# Shaping a minibinder against anaerobic ribonucleoside-triphosphate reductase activating protein

The target was the bacterial anaerobic ribonucleoside-triphosphate reductase activating protein.

Target sequence: MTAPETVVRYYNFDIVFAEIPGETTLAINIANCPNRCPGCHSPHLQADAGHVLDAAELRALLERYGRSVTCVCFMGGDAAPHRIARLAEVVRQELPVLHVGWYSGRQELPEGFAPQVFDYIKLGGWVESLGPLTSPTTNQRLYRIGPAGAMEDITEQFRHKP

Starting binder sequence: QLLRILRALAEYADKASFDDDGNIIFTKENDDGEEFVVTLDEAELRRLSADERRMSRNLREFIEREYAKQRRRRRR

Every structure and every change in binding described here was predicted by computation, and none was measured.

## The first strand and its neighbors

The first candidate combined the binder changes A16F and F18V, and it was a far poorer predicted binder than the starting design. Both positions lay in the binder's first strand. A16 had made a backbone hydrogen bond with target I15, while F18 had rested against target F13, I15 and Y65. The altered binder could not be placed reliably on the target, so its contacts were unknown. A bulky ring at position 16 may have crowded the paired backbones, or valine may have been too short to replace the ring at 18.

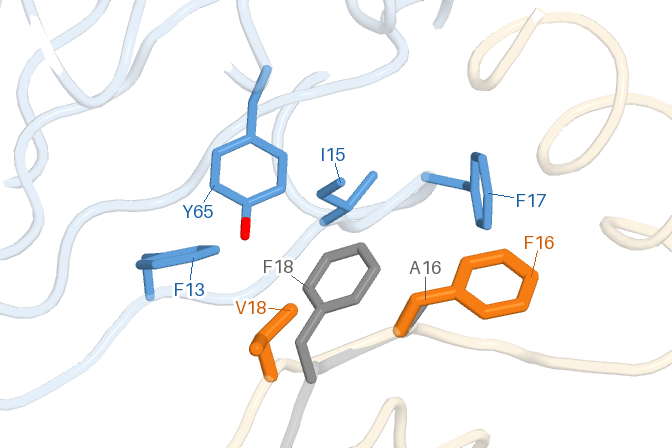
Binder changes A16F and F18V beside target F13, I15, F17 and Y65, with old side chains in gray, new ones in orange and target residues in blue. The close-ups each come from a single predicted structure, whose polar contacts are dashed; some don't hold up in repeat predictions, and the text doesn't count them.

L2I with A16P, again made from the starting design, was far inferior by the score. Binder L2, in the first helix, had leaned on target S68, but no dependable model of the new complex emerged. Proline lacks an amide hydrogen and restricts the backbone, so it plausibly disrupted the pairing of position 16 with target I15. Its effect could not be separated from that of L2I.

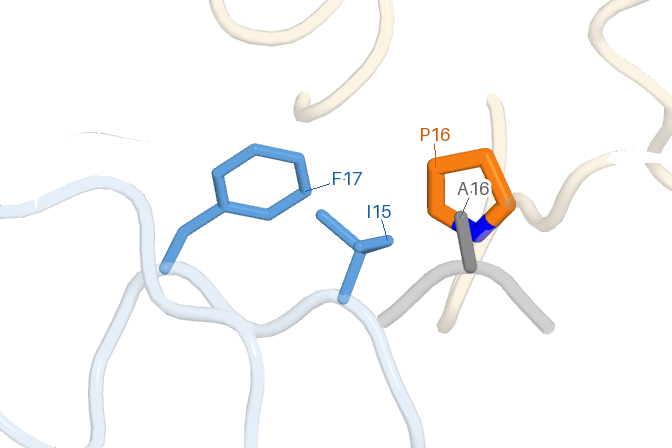
Binder change A16P with target I15 and F17.

The single change I24L, in the binder's second strand, left predicted binding about the same. Neither isomer made a lasting contact with the target. Binder F18 lost its contact with target F13, which suggested that this contact mattered little. The starting design remained the best design so far.

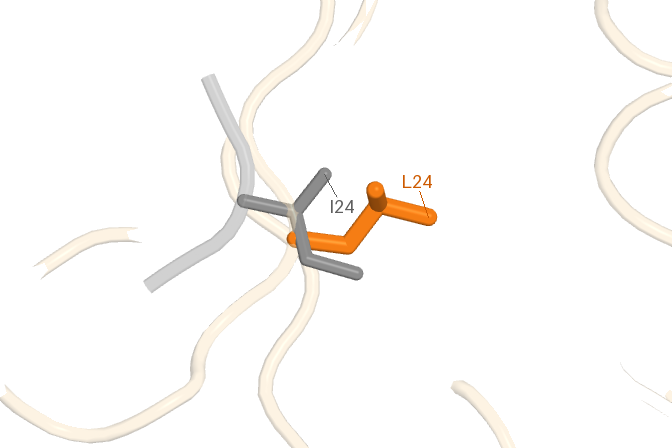
Binder change I24L, with no target residue near enough to be drawn.

## The first helix near target F17

A10G and L45Q together were computed to be favorable. In the first helix, binder A10 had sat against the ring of target F17, which glycine only grazed. Position 45, in the second helix, had no consistent target contact as either leucine or glutamine. Elsewhere, binder L6 gained a contact with target S68 and binder A16 with target F17, while binder F18 lost target F13. Removing a methyl group may have let the binder settle differently around F17, although neither change was tested alone. Both were carried forward.

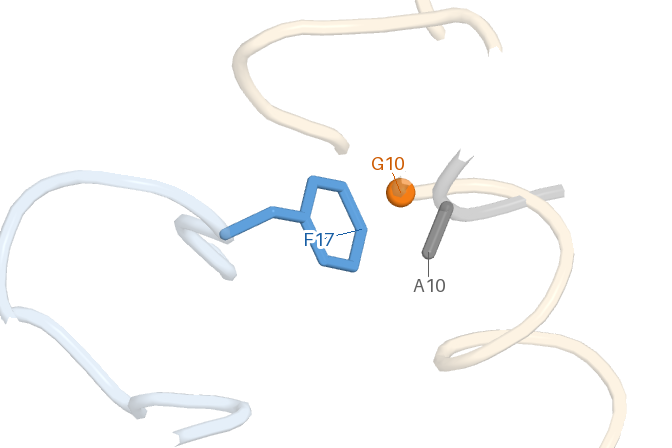
Binder change A10G beside target F17.

Adding L9V gave a better predicted binder. This first-helix position lay against target F17 both before and after, so the contacts did not explain the gain. Valine kept a nonpolar surface next to the aromatic ring, and its more compact shape may have fitted more easily. L9V became part of the best design so far.

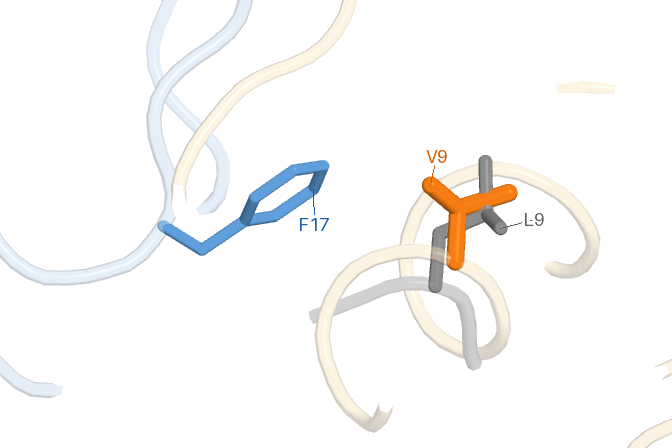
Binder change L9V beside target F17.

The candidate with V9I and V37E was roughly level with that design by the score. Isoleucine preserved the contact with target F17, and binder L6 also came against that ring. Position 37, in the third strand, did not engage the target in either form. Valine and isoleucine both branch at the beta carbon, unlike leucine, so shape may have mattered more than size at position 9, provided V37E was not masking an effect. Neither change was kept.

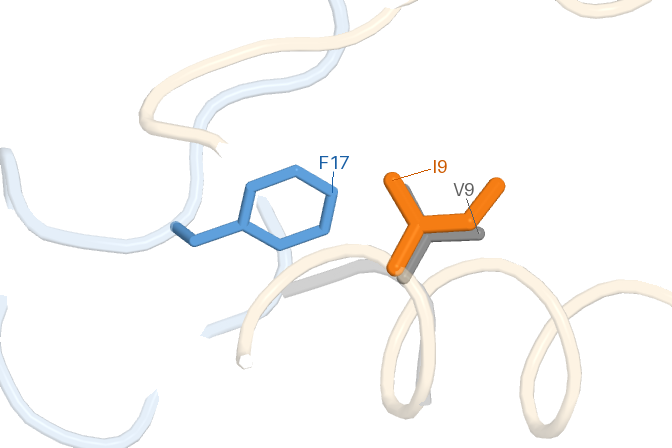
Binder change V9I beside target F17.

## The loop and strand along target residues 14 to 17

L2H with K15Y was computed to be unfavorable. Binder H2 stayed against target S68 and added a hydrogen bond to it, and binder L6 picked up target F17. In the first strand, however, K15 had lain across target D14 and V16, whereas tyrosine only brushed target I15, V16 and F17. Lysine offers a flexible hydrocarbon stem to a valine and a positive charge to an aspartate. Losing that match may have outweighed the new contacts, though histidine could have carried its own cost.

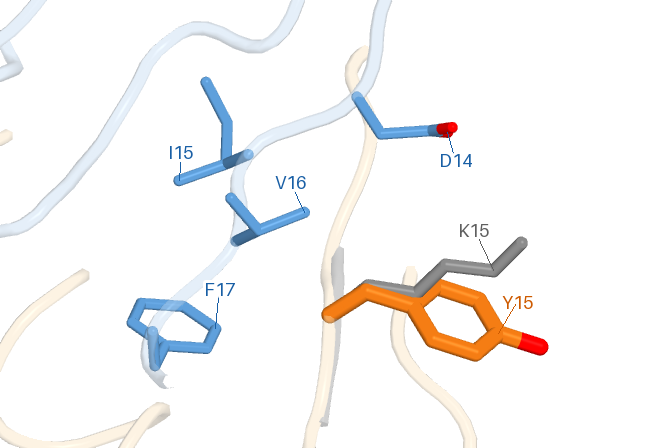
Binder change K15Y with target D14, I15, V16 and F17.

The pair D14E and A16G was inferior by the score to the best design so far. Binder D14, in the loop before the first strand, had made only glancing contact with target I15, V16 and F17, while E14 formed a backbone hydrogen bond with F17. Binder G16 retained the backbone bond to target I15 but lost alanine's packing against F17. The missing methyl group and the greater flexibility of glycine offered a reasonable explanation, without ruling out a cost from glutamate. Both changes were dropped.

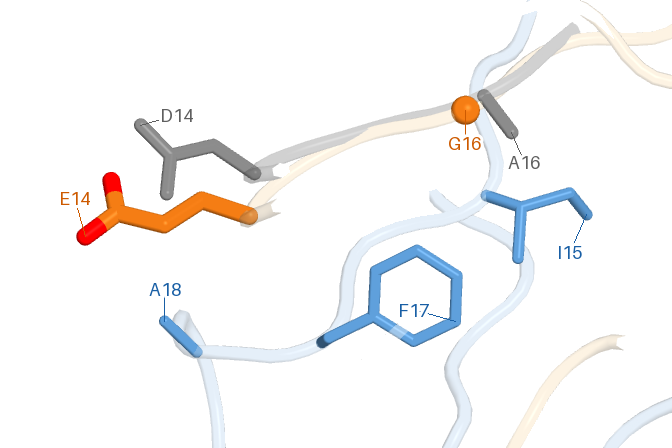
Binder changes D14E and A16G with target I15, F17 and A18.

## The first helix near target S68

L3F combined with S17P produced a far poorer predicted binder. In the best design so far, binder L3 nestled among target T24, S68, V69 and T70, and binder S17 lightly touched target D14. The candidate had no trustworthy bound arrangement from which to read new contacts. Phenylalanine may have been too large for the leucine's site, or proline may have distorted the first strand between A16 and F18, both of which met the target.

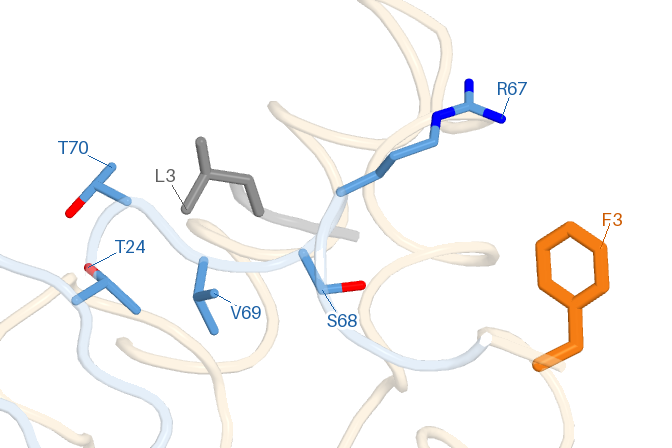
Binder change L3F, overlaid on the earlier design's pose, with target T24, R67, S68, V69 and T70.

L2M and R7Q, both in the first helix, made a candidate that was superior by the score. Methionine rested on target S68 as leucine had, and glutamine skimmed target T24 and T70 as arginine had. These unchanged partners left the gain unexplained. A more adaptable nonpolar side chain at position 2 or the removal of a charge at 7 might have helped. Both changes joined A10G, L45Q and L9V in the best design so far.

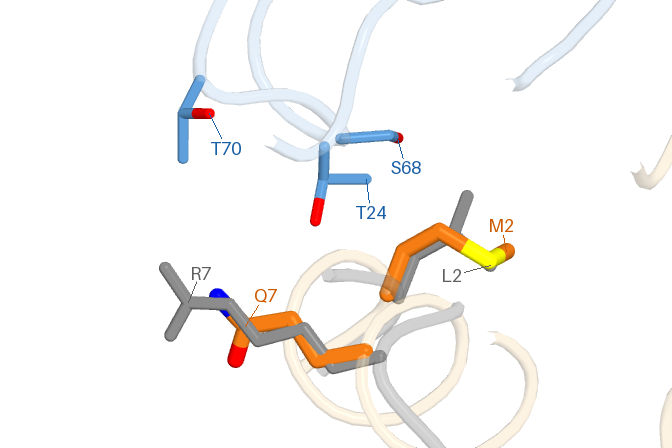
Binder changes L2M and R7Q with target T24, S68 and T70.

## The rim and the supporting scaffold

G22N with M55G was computed to be unfavorable. Neither binder position 22, in the second strand, nor 55, in the third helix, held a stable target contact before or after. Yet the backbone hydrogen bond between binder D14 and target F17, by now present in the best design so far, disappeared. This suggested an indirect effect through the binder's fold.

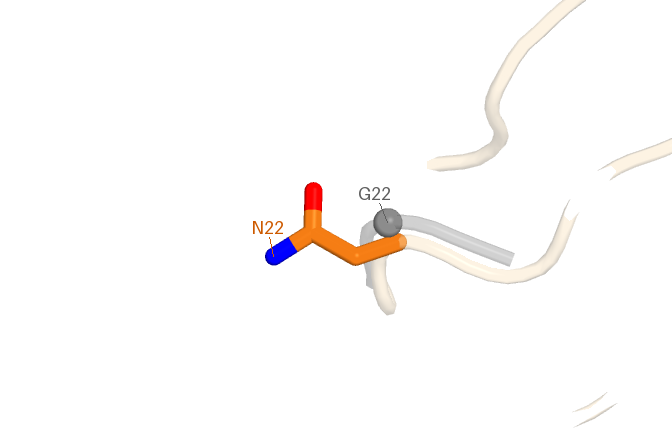
Binder change G22N, with no target residue close enough to show.

When G22N was paired with R46A instead, predicted binding was essentially unchanged. This time binder N22 formed a hydrogen bond with target R64, while position 46, in the second helix, remained uninvolved. A polar bond at the edge of an interface often adds little because water can satisfy the same groups. The pair was not retained.

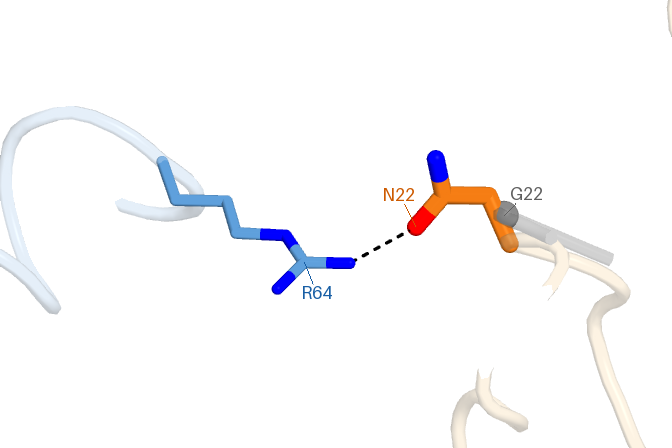
Binder change G22N with target R64.

M55G with E61R gave a poorer predicted binder. Neither third-helix position made a persistent target contact in either form, but binder D14 again lost its backbone bond to target F17. Both candidates containing M55G had thus shared an outcome and a lost bond. That made M55G the likely cause, although it was never tried alone. Glycine tends to destabilize helices, and a looser scaffold could have shifted the binding loop.

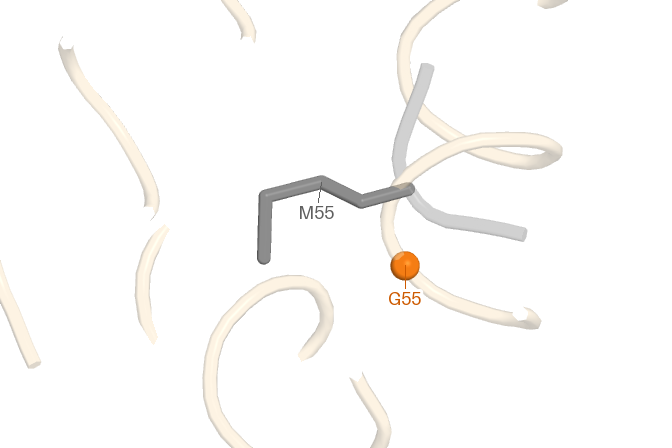
Binder change M55G, with no target residue within drawing range.

A8V and S49L together were computed to be about neutral. These positions, in the binder's first and second helices, had no regular target partner, and the larger nonpolar side chains found none. The best design so far stayed as it was.

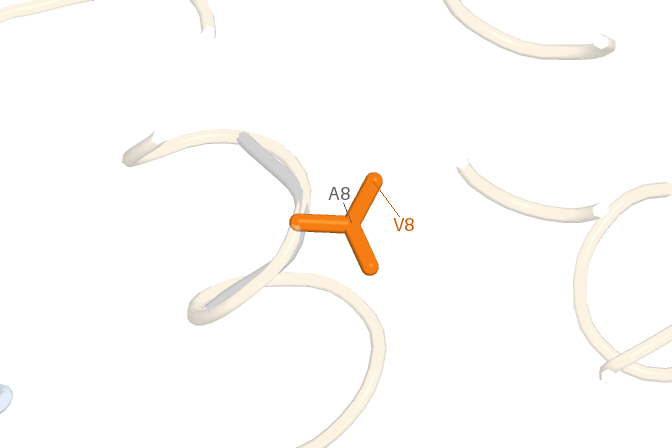
Binder change A8V, with no target residue near enough to appear.

## The contacts around target T24 and F17

The candidate carrying Q7D and D14I was far inferior by the score. Binder Q7 had lightly touched target T24 and T70, and aspartate grazed only T24. Binder I14 kept the backbone hydrogen bond with target F17. Such small differences in contact did not account for so large a loss. Aspartate is a poor helix former, and isoleucine cannot stabilize a loop through side-chain hydrogen bonds as aspartate can, so either change may have strained the binder's local structure.

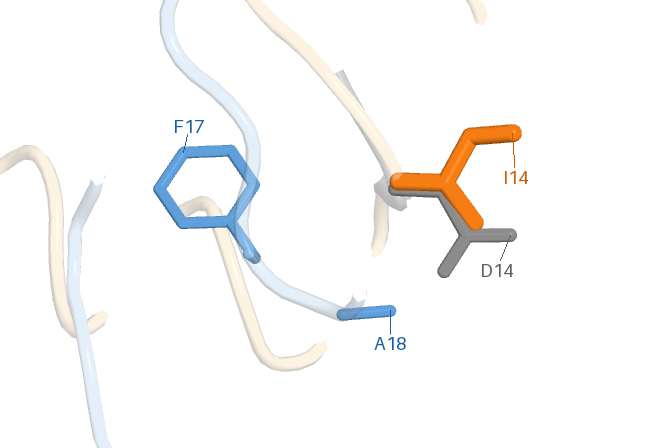
Binder change D14I with target F17 and A18.

Q7H with A16F was computed to be strongly unfavorable. Binder Q7 had been at the fringe of target T24 and T70, whereas A16 had both bonded to the backbone of target I15 and pressed against F17. The new binder's placement was too uncertain to assign contacts. Because A16F had now given this result with two different partner changes, the simplest inference was that position 16 had no room for an aromatic ring.

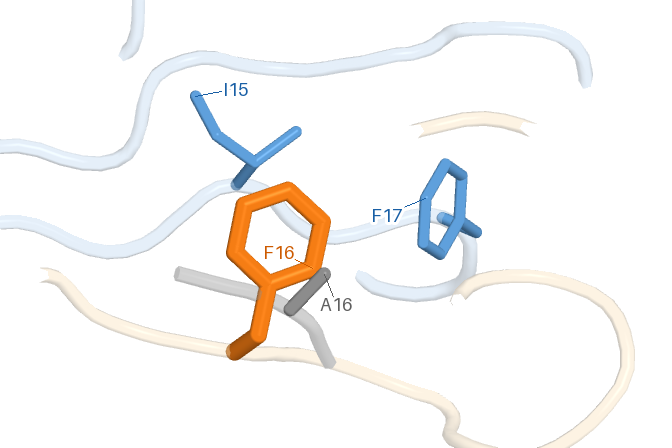
Binder change A16F with target I15 and F17.

## The whole interface

The best design overall was the candidate that added L2M and R7Q to L9V, A10G and L45Q. It was a far better predicted binder than the starting design, and its interface was modeled with confidence.

Final binder sequence: QMLRILQAVGEYADKASFDDDGNIIFTKENDDGEEFVVTLDEAEQRRLSADERRMSRNLREFIEREYAKQRRRRRR

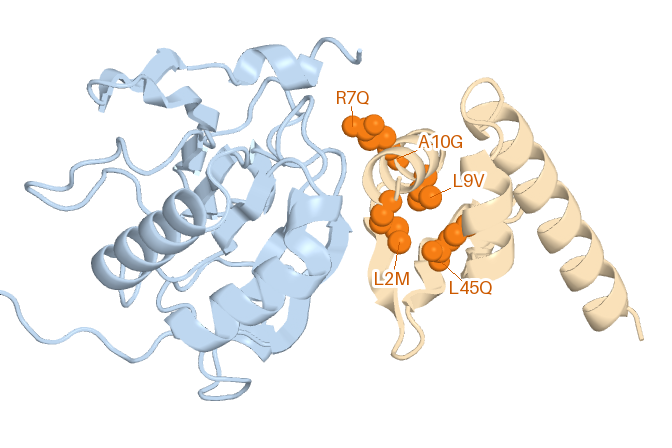
The final complex, with the target in pale blue, the binder in pale orange and the changes L2M, R7Q, L9V, A10G and L45Q as orange spheres.

The predictions favored a binder that met this target with a nonpolar helix face and an adjoining loop and strand. On the helix, binder M2 lay on target S68, binder L3 sat among target T24, S68, V69 and T70, and binder L6, which was never varied, bridged target I15 and S68. Position 9 was best served by a beta-branched nonpolar residue against target F17, with valine the only improvement traced to a single change. Glutamine at 7 and glycine at 10 each arrived as half of a favorable pair.

In the loop and strand, the favored arrangement had backbone hydrogen bonds from binder D14 to target F17 and from binder A16 to target I15. Alanine appeared to be the best size of those tried at 16, reaching target F17 without crowding it. The best design also kept lysine at 15 beside target D14, and an aromatic ring at 18 against target I15 and Y65.

With the caution that each was tried alongside another change, the predictions argued against proline in the first strand, phenylalanine at 3 or 16, tyrosine at 15, valine at 18, aspartate at 7, isoleucine at 14, and glycine at 16 or 55. Candidates that added a side-chain hydrogen bond at the rim showed no predicted gain. What the predictions favored was closely fitted nonpolar packing around target I15, F17 and S68, with the backbone pairing and its supporting scaffold intact.